# Reading the interface of a minibinder for a GIY-YIG protein

The starting design is a 68-residue minibinder with three helices, modelled against a bacterial GIY-YIG domain-containing protein. All structures and binding outcomes here come from prediction, not measurement.

Target sequence: MATRDRTIYNEPWFVYIARCRDKTLYTGIAKDAKKRITEHNTSISCRYTRGRKPVELLYEEKRLNYNKARKREAEIKRLSRKEKLELIDNK

Starting design: QDEDEYSPESFDLEIESFASMIDFGDFEMAMALLREIIRKPYLSPSQRRRAIRLYRRAARQFAFALAQ

Structure prediction before any mutation:
């Protein structure tokens, strides 16, 4: 497991935007964004999403590797709410 | 050849991302990525302390979630 840590950086990653029940937008990265959101909606115990379920996946984009996904995540996090909604609508 | 990989700004962005992951409940992914960073020899002592502290926070929250 530990001896293989570099391979997770070289696999494709997704950057995603999710909407919580309270309408807040969450930007994150995952290897499989759809699966991640499904797990959140069926899990009983995430402090951020407790009381905010269901969480809805609104946007995802695939990047070639972890570093590119991280850079894109940072770019998206700096967008205003309006700009994030425009990104979602154009994709 | 490694200018895209790791800088002080990249470290700060990763820490912010990992904190968000932990708060969103992505404990195992955050812990795996934090283990990789903690092992890097070029981290400053303060960077290493921040990463270890965040890892420990993730581990505590993960253990609490498993106990539920």
């Amino acid at each position: 497991m530990a001896t293989r840590d570099r391979t997770i950086y070289n696999e494709p990653w997704f950057v995603y935007i999710a909407r919580c029940r309270d309408k807040t937008l969450y930007t994150g990265i995952a290897k499989d964004a759809k699966k991640r959101i499904t797990e959140h909606n069926t899990s009983i115990s995430c402090r951020y999403t407790r009381g905010r379920k269901p969480v809805e996946l609104l946007y995802e984009e695939k990047r070639l590797n972890y570093n590119k996904a991280r850079k894109r995540e940072a770019e998206i996090k700096r967008l205003s709410r309006k700009e994030k909604l425009e990104l979602i609508d154009n994709k | 050849q490694d200018e895209d990989e790791y800088s002080p700004e990249s470290f700060d962005l990763e820490i912010e991302s990992f904190a968000s992951m932990i708060d969103f409940g992505d404990f195992e992914m955050a812990m795996a990525l934090l283990r990789e960073i903690i092992r890097k020899p070029y981290l400053s002592p303060s960077q290493r302390r921040r990463a270890i502290r965040l890892y420990r926070r993730a581990a505590r929250q993960f253990a609490f979630a498993l106990a539920q």

The binder's first helix makes much of the contact. Its Glu14, Ser17 and Ser20 meet the target's Arg70, Glu73 and Lys77, while its Met21 and Phe24 rest on a largely nonpolar patch. In the following loop, Asp26 pairs with target Arg36, and the second helix lays Met29 and Leu33 against target Trp13.

Each round alters the current lead, meaning the best binder so far, beginning with this one.

## Round 1

What follows from asparagine in place of Asp4, leucine in place of Glu14 and methionine in place of Ala65?

Result: The set is computed to be unfavorable, and no reliable pose emerges. Glu14 forms a salt bridge with target Arg70 and a hydrogen bond with target Tyr66, neither of which leucine can supply. That is a likely cause, though the three replacements are not separated.

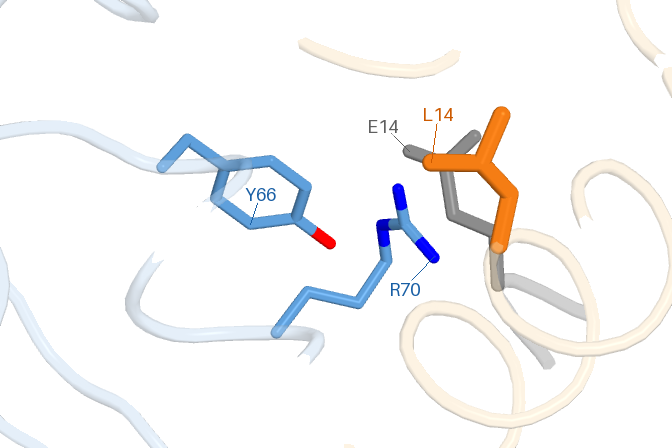
Leucine in place of Glu14 near target Tyr66 and Arg70, with the old side chain gray, the new one orange and target residues blue. In every panel, a dashed line is a polar contact in that particular model; some don't hold up in repeat predictions, and the text doesn't count them.

## Round 2

How does the binder fare with tryptophan in place of Phe18 and tyrosine in place of Met29?

Result: This pair is computed to be unfavorable. Either ring at position 18 only grazes target Tyr66. Met29 lies against target Trp13, whereas Tyr29 meets target Arg36 in a shifted pose, suggesting that the added bulk fits the original arrangement poorly.

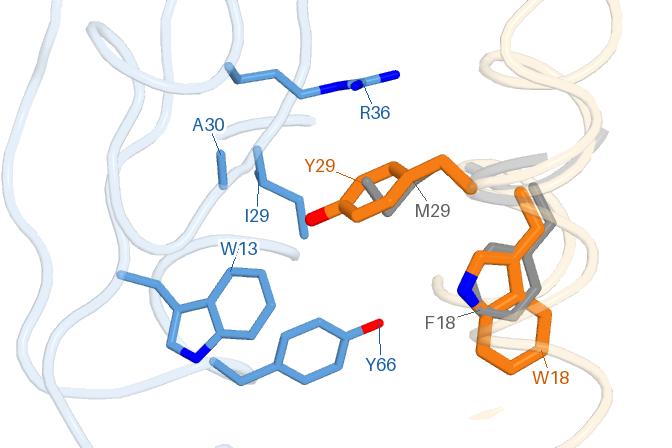
Tyrosine in place of Met29 and tryptophan in place of Phe18 near target Trp13, Arg36 and Tyr66, with the old binder overlaid on the new pose.

## Round 3

What does phenylalanine in place of Glu36 do in the second helix?

Result: It is computed to be unfavorable. Glu36 rests on target Tyr9, close to the like charge of target Asp5. Phenylalanine removes that repulsion and touches both, plus target Ile8, so the contacts do not explain the loss.

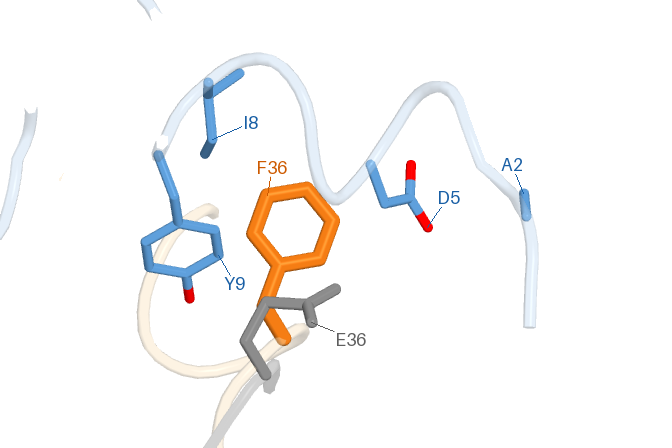
Phenylalanine in place of Glu36 near target Asp5, Ile8 and Tyr9.

## Round 4

What happens with valine in place of Met21, in the first helix?

Result: Valine is computed to be strongly unfavorable, leaving the binder's placement uncertain. Methionine reaches Ile29 on a target strand. The shorter, branched valine may fail to span that gap, and it is also less suited to a helix.

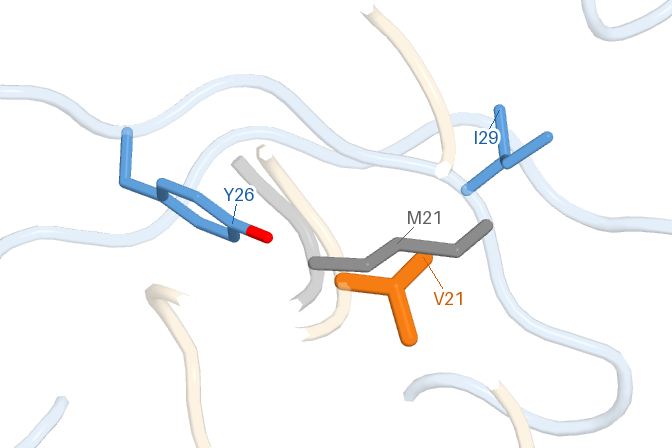
Valine in place of Met21 beside target Tyr26 and Ile29.

## Round 5

Near the chain ends, what comes of asparagine in place of Asp4 and methionine in place of Gln68?

Result: The pair is computed to be neutral and is not kept. Position 4 has no lasting contact either way, and position 68 loses only a faint touch on target Ile44. This makes Asn4 a less likely cause of the loss in round 1.

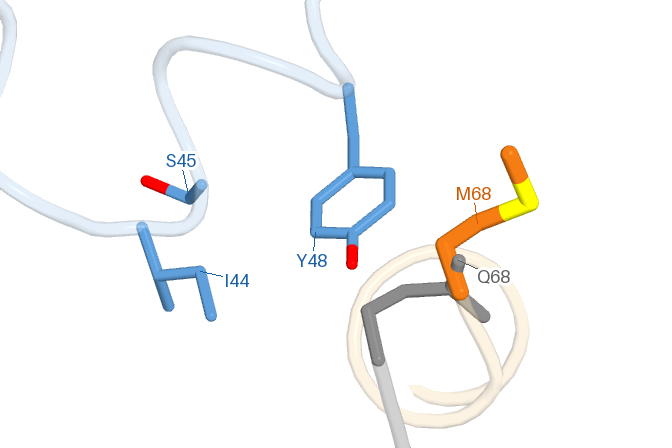
Methionine in place of Gln68 near target Ile44, Ser45 and Tyr48.

## Round 6

How does leucine in place of Ala65, in the third helix, compare?

Result: The prediction is essentially unchanged. Both side chains merely brush target Ser45, so the extra nonpolar surface apparently finds little to cover.

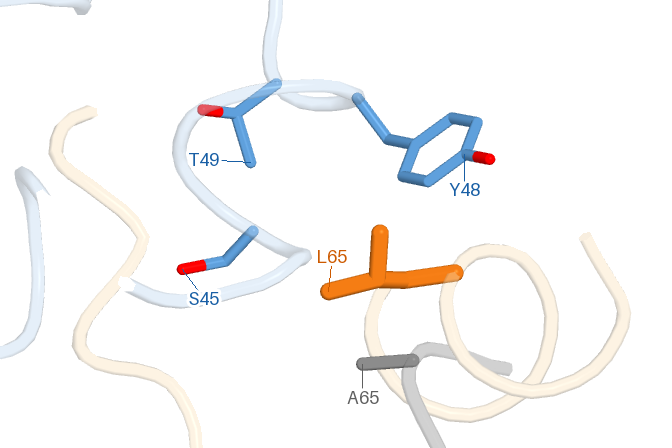
Leucine in place of Ala65 near target Ser45, Tyr48 and Thr49.

## Round 7

What is the effect of methionine in place of Glu5, in the opening loop?

Result: This replacement is computed to be neutral. Neither residue holds a steady contact with the target in this design, which may be why losing the charge matters little.

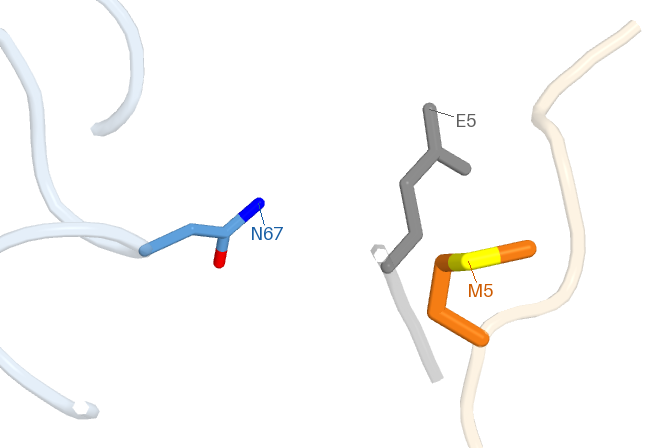
Methionine in place of Glu5, shown with target Asn67.

## Round 8

What about serine in place of Asp23 with phenylalanine in place of Gln68?

Result: Together they are computed to be neutral. Ser23 grazes target Thr49, position 68 loses its light touch on target Ile44, and binder Phe27 settles against target Tyr48. These changes seem either minor or offsetting.

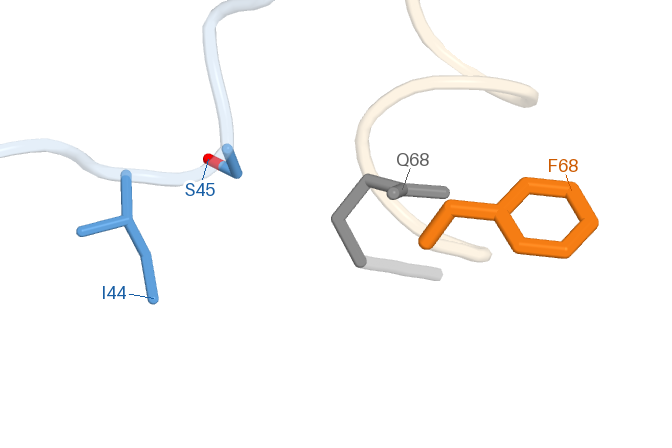
Phenylalanine in place of Gln68 near target Ile44 and Ser45.

## Round 9

How does tyrosine in place of Phe24, at the end of the first helix, turn out?

Result: Tyrosine is computed to be unfavorable and yields no dependable pose. Phe24 nestles among target Tyr26, His40 and Val55. The added hydroxyl may lack room or a hydrogen-bond partner there.

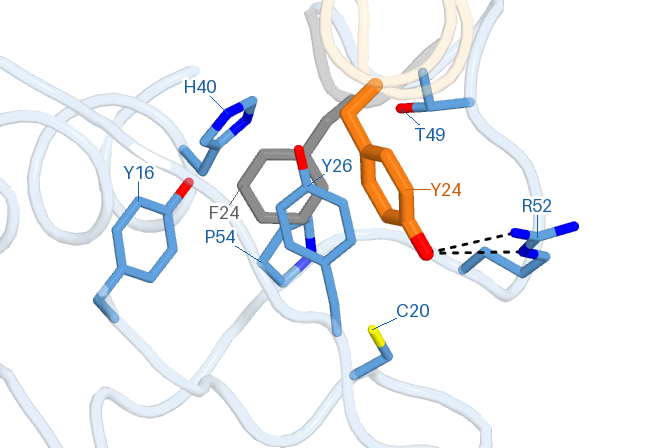
Tyrosine in place of Phe24 among target Tyr16, Tyr26 and His40.

## Round 10

What does a charge reversal, glutamate in place of Arg39, do?

Result: The reversal is computed to be neutral. Although the pose shifts, this second-helix position has no stable target partner with either charge.

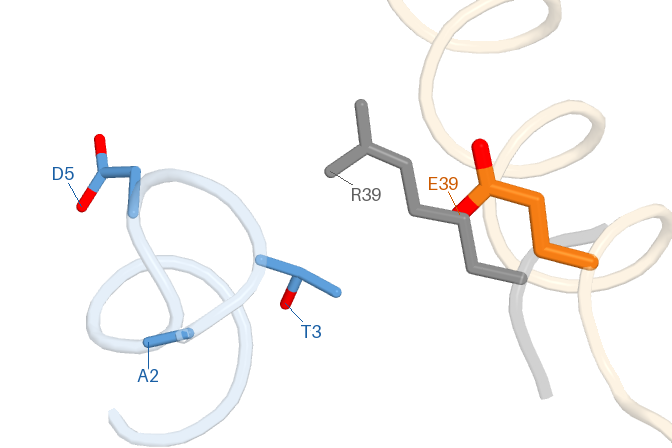
Glutamate in place of Arg39 near target Ala2, Thr3 and Asp5.

## Round 11

What follows from proline in place of Leu33, within the second helix?

Result: Proline is computed to be strongly unfavorable, and the binder cannot be placed reliably. Leu33 fills a patch formed by target Ile8, Tyr9, Trp13 and Tyr66. Proline probably sacrifices that packing and, lacking a backbone amide hydrogen, disrupts the helix too.

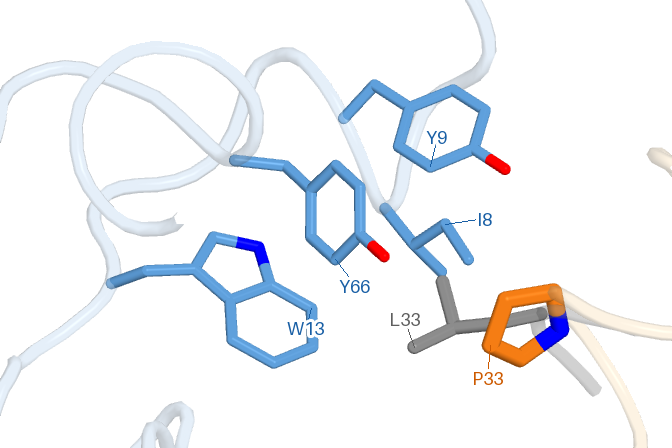
Proline in place of Leu33 beside target Ile8, Tyr9, Trp13 and Tyr66.

## Round 12

How do glutamine in place of Asp4, phenylalanine in place of Met21 and leucine in place of Gly25 fare together?

Result: The trio is computed to be strongly unfavorable, with no trustworthy pose. Gly25 lies in a loop skimming target Arg36, His40 and Cys46, where leucine may be crowded. A rigid ring may also fit target Ile29 less well than methionine does. Neither explanation is tested alone.

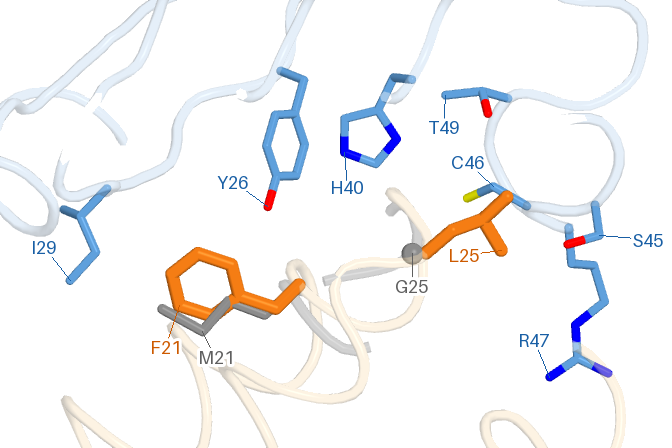
Leucine in place of Gly25 and phenylalanine in place of Met21, overlaid on the earlier pose near target Ile29, His40 and Cys46.

## Round 13

In the second helix, what comes of threonine in place of Ala32 and aspartate in place of Glu36?

Result: The pair is computed to be favorable and succeeds the starting design as the current lead. The shorter Asp36 stays against target Tyr9 and adds a hydrogen bond to it, though the like charge of target Asp5 remains close. Thr32 lightly touches target Asp5 and Ile8, and binder Gln68 now rests on target Ile44. The hydrogen bond plausibly helps, but the credit belongs to the pair.

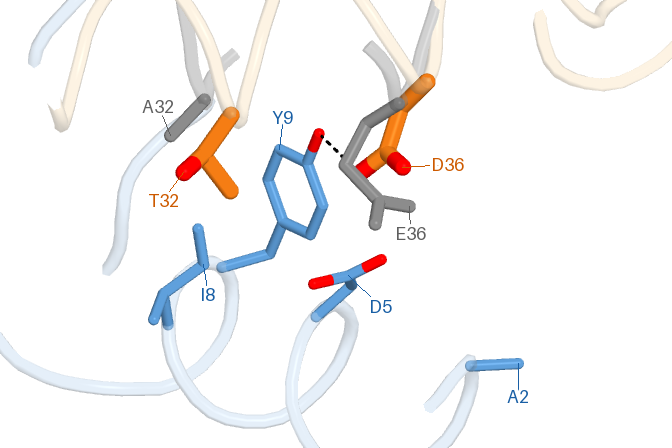
Aspartate in place of Glu36 and threonine in place of Ala32 near target Asp5, Ile8 and Tyr9.

## Round 14

What does serine in place of Lys40 do in the loop after the second helix?

Result: Serine is computed to be favorable and joins the current lead. Neither residue steadily contacts the target, so the effect appears indirect. Binder Glu14 gains a salt bridge to target Arg4, Asp36 gains one to target Arg6, and Leu33 regains contact with target Trp13, while Gln68 leaves target Ile44. Removing a positive charge may let the target's arginines approach.

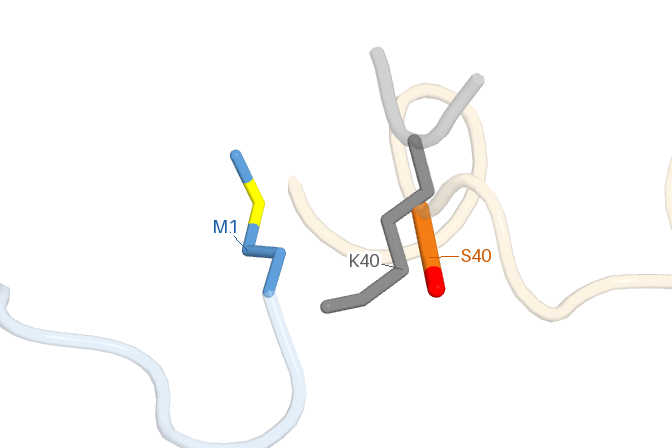
Serine in place of Lys40, shown with target Met1.

## Round 15

What happens with asparagine in place of Tyr6, leucine in place of Phe11 and arginine in place of Phe64?

Result: This combination is computed to be favorable, and all three enter the current lead. None of the new side chains holds a target contact, and the packing of Phe64 against target Arg47 disappears. Binder Met21 regains its contact with target Ile29, but the contacts do not reveal which replacement helps.

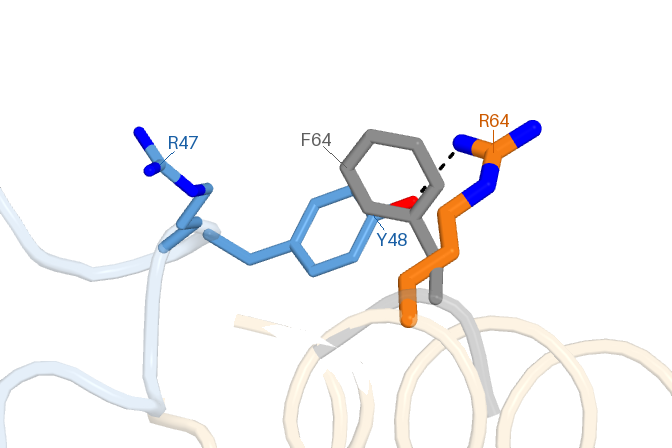
Arginine in place of Phe64 near target Arg47 and Tyr48.

## Round 16

How does lysine in place of Ser17, midway along the first helix, compare?

Result: Lysine is computed to be strongly unfavorable. Serine hydrogen-bonds to target Glu73, whereas lysine lies against target Arg70 and Glu73 without forming a salt bridge. The pose shifts, separating binder Glu5, Glu14 and Met21 from their respective interactions with target Asn67, Arg4 and Ile29. The site probably lacks room for a long side chain.

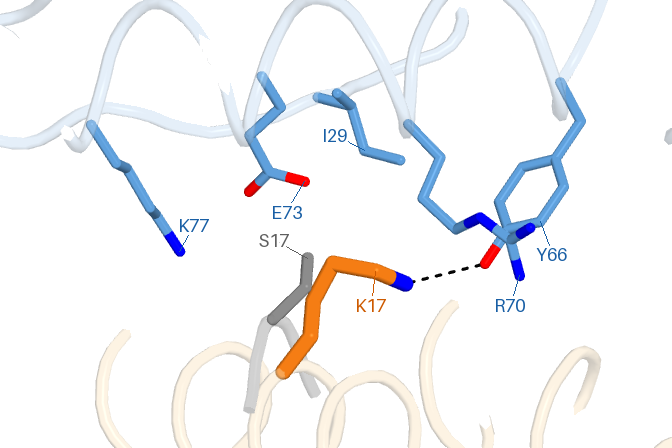
Lysine in place of Ser17 near target Arg70, Glu73 and Lys77.

## Round 17

What is the effect of methionine in place of Ser40 and isoleucine in place of Arg64?

Result: The two are computed to be unfavorable. Met40 reaches target Arg4 and binder Asp26 gains a hydrogen bond to target His40, while position 64 stays unengaged. However, binder Ser10 loses its hydrogen bond to target Arg70 and Met21 leaves target Ile29, losses that may outweigh the gains.

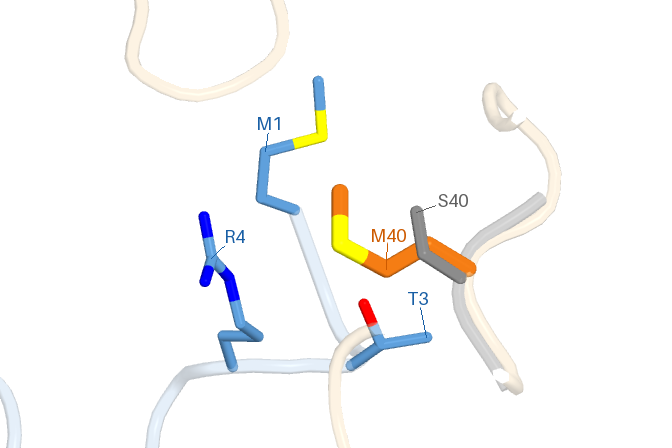
Methionine in place of Ser40 near target Met1, Thr3 and Arg4.

## Round 18

What follows from two loop replacements, histidine in place of Glu5 and glutamate in place of Asp26?

Result: They are computed to be unfavorable. In the current lead, Glu5 hydrogen-bonds to target Asn67 and Arg70, and Asp26 forms a salt bridge with target Arg36. The new residues keep only packing, against Asn67 and Arg36. The pose shifts, bringing binder Arg35 near the like charge of target Arg6 and costing contacts at binder Ser10, Met21 and Leu33. Either replacement could be responsible.

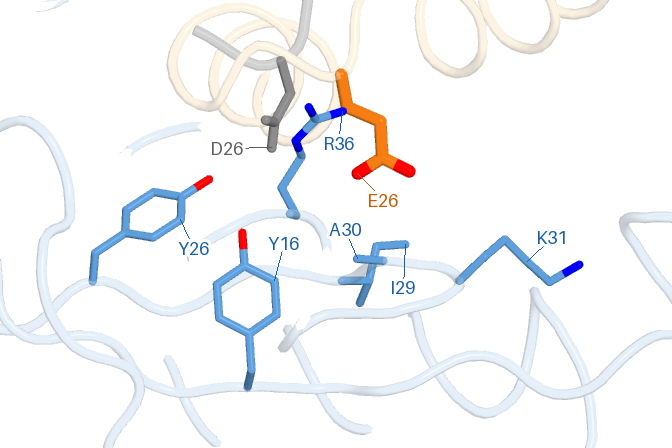
Glutamate in place of Asp26 near target Ile29, Lys31 and Arg36.

## Round 19

How does the binder fare with glutamate in place of Phe24 and isoleucine in place of Asp26?

Result: This pair is computed to be strongly unfavorable, and the binder adopts a different pose. Phe24 sits among target Tyr16, Tyr26, Ile37 and Val55 in the current lead, but Glu24 only grazes target Lys31. Ile26 gives up the salt bridge to target Arg36 and lands on target Ile8 and Trp13. Losing both a nonpolar anchor and a charge pair probably dislodges the binder.

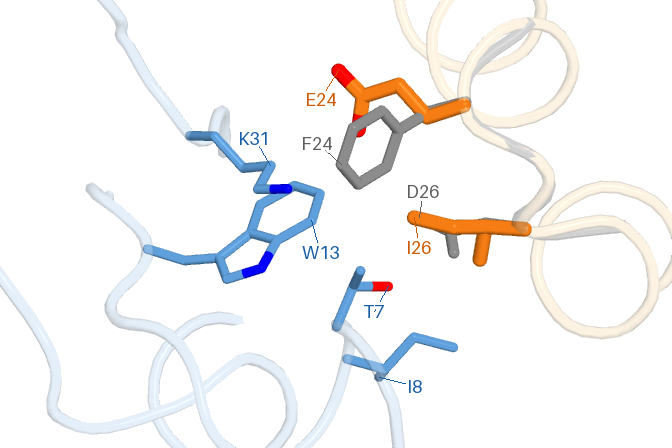
Glutamate in place of Phe24 and isoleucine in place of Asp26 near target Ile8, Trp13 and Lys31, with the old binder overlaid on the new pose.

## What the predictions favor

The best design overall is the lead from round 15, carrying Asn6, Leu11, Thr32, Asp36, Ser40 and Arg64. It is computed to be far more favorable than the start, with a confidently modelled interface.

Final design: QDEDENSPESLDLEIESFASMIDFGDFEMAMTLLRDIIRSPYLSPSQRRRAIRLYRRAARQFARALAQ

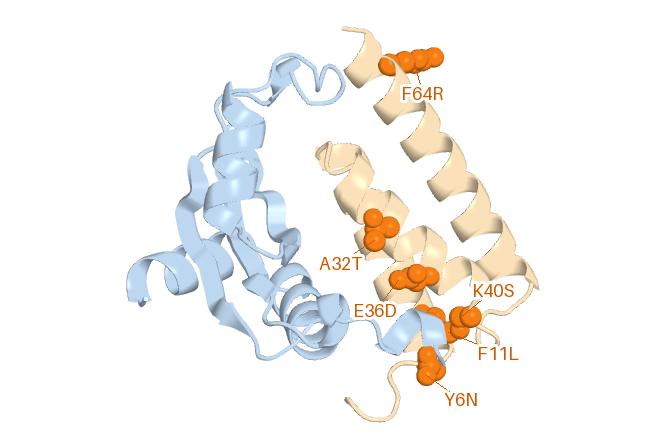
The whole final complex, with the target pale blue, the binder pale orange and side chains that differ from the start as orange spheres.

The predictions favor a closely fitted nonpolar center: phenylalanine at binder position 24 among target Tyr16, Tyr26, Ile37 and Val55, methionine at 21 against target Ile29, and leucine at 33 against target Tyr9, Trp13 and Tyr66, with binder Met29 alongside.

Around that center, they favor a small hydrogen-bonding residue at 17, facing target Glu73, and acidic residues at 14, 26 and 36 to meet the target's arginines, although the evidence for those acids comes mostly from combined replacements. Serine is preferred to lysine at 40, while the replacements tried alone at 39 and 65 make little difference.

The predictions argue against proline at 33, lysine at 17, valine at 21, phenylalanine at 36 and added polarity at 24. Across these variants, extra bulk offers little, and the favored designs keep the central anchors and their polar neighbors in place.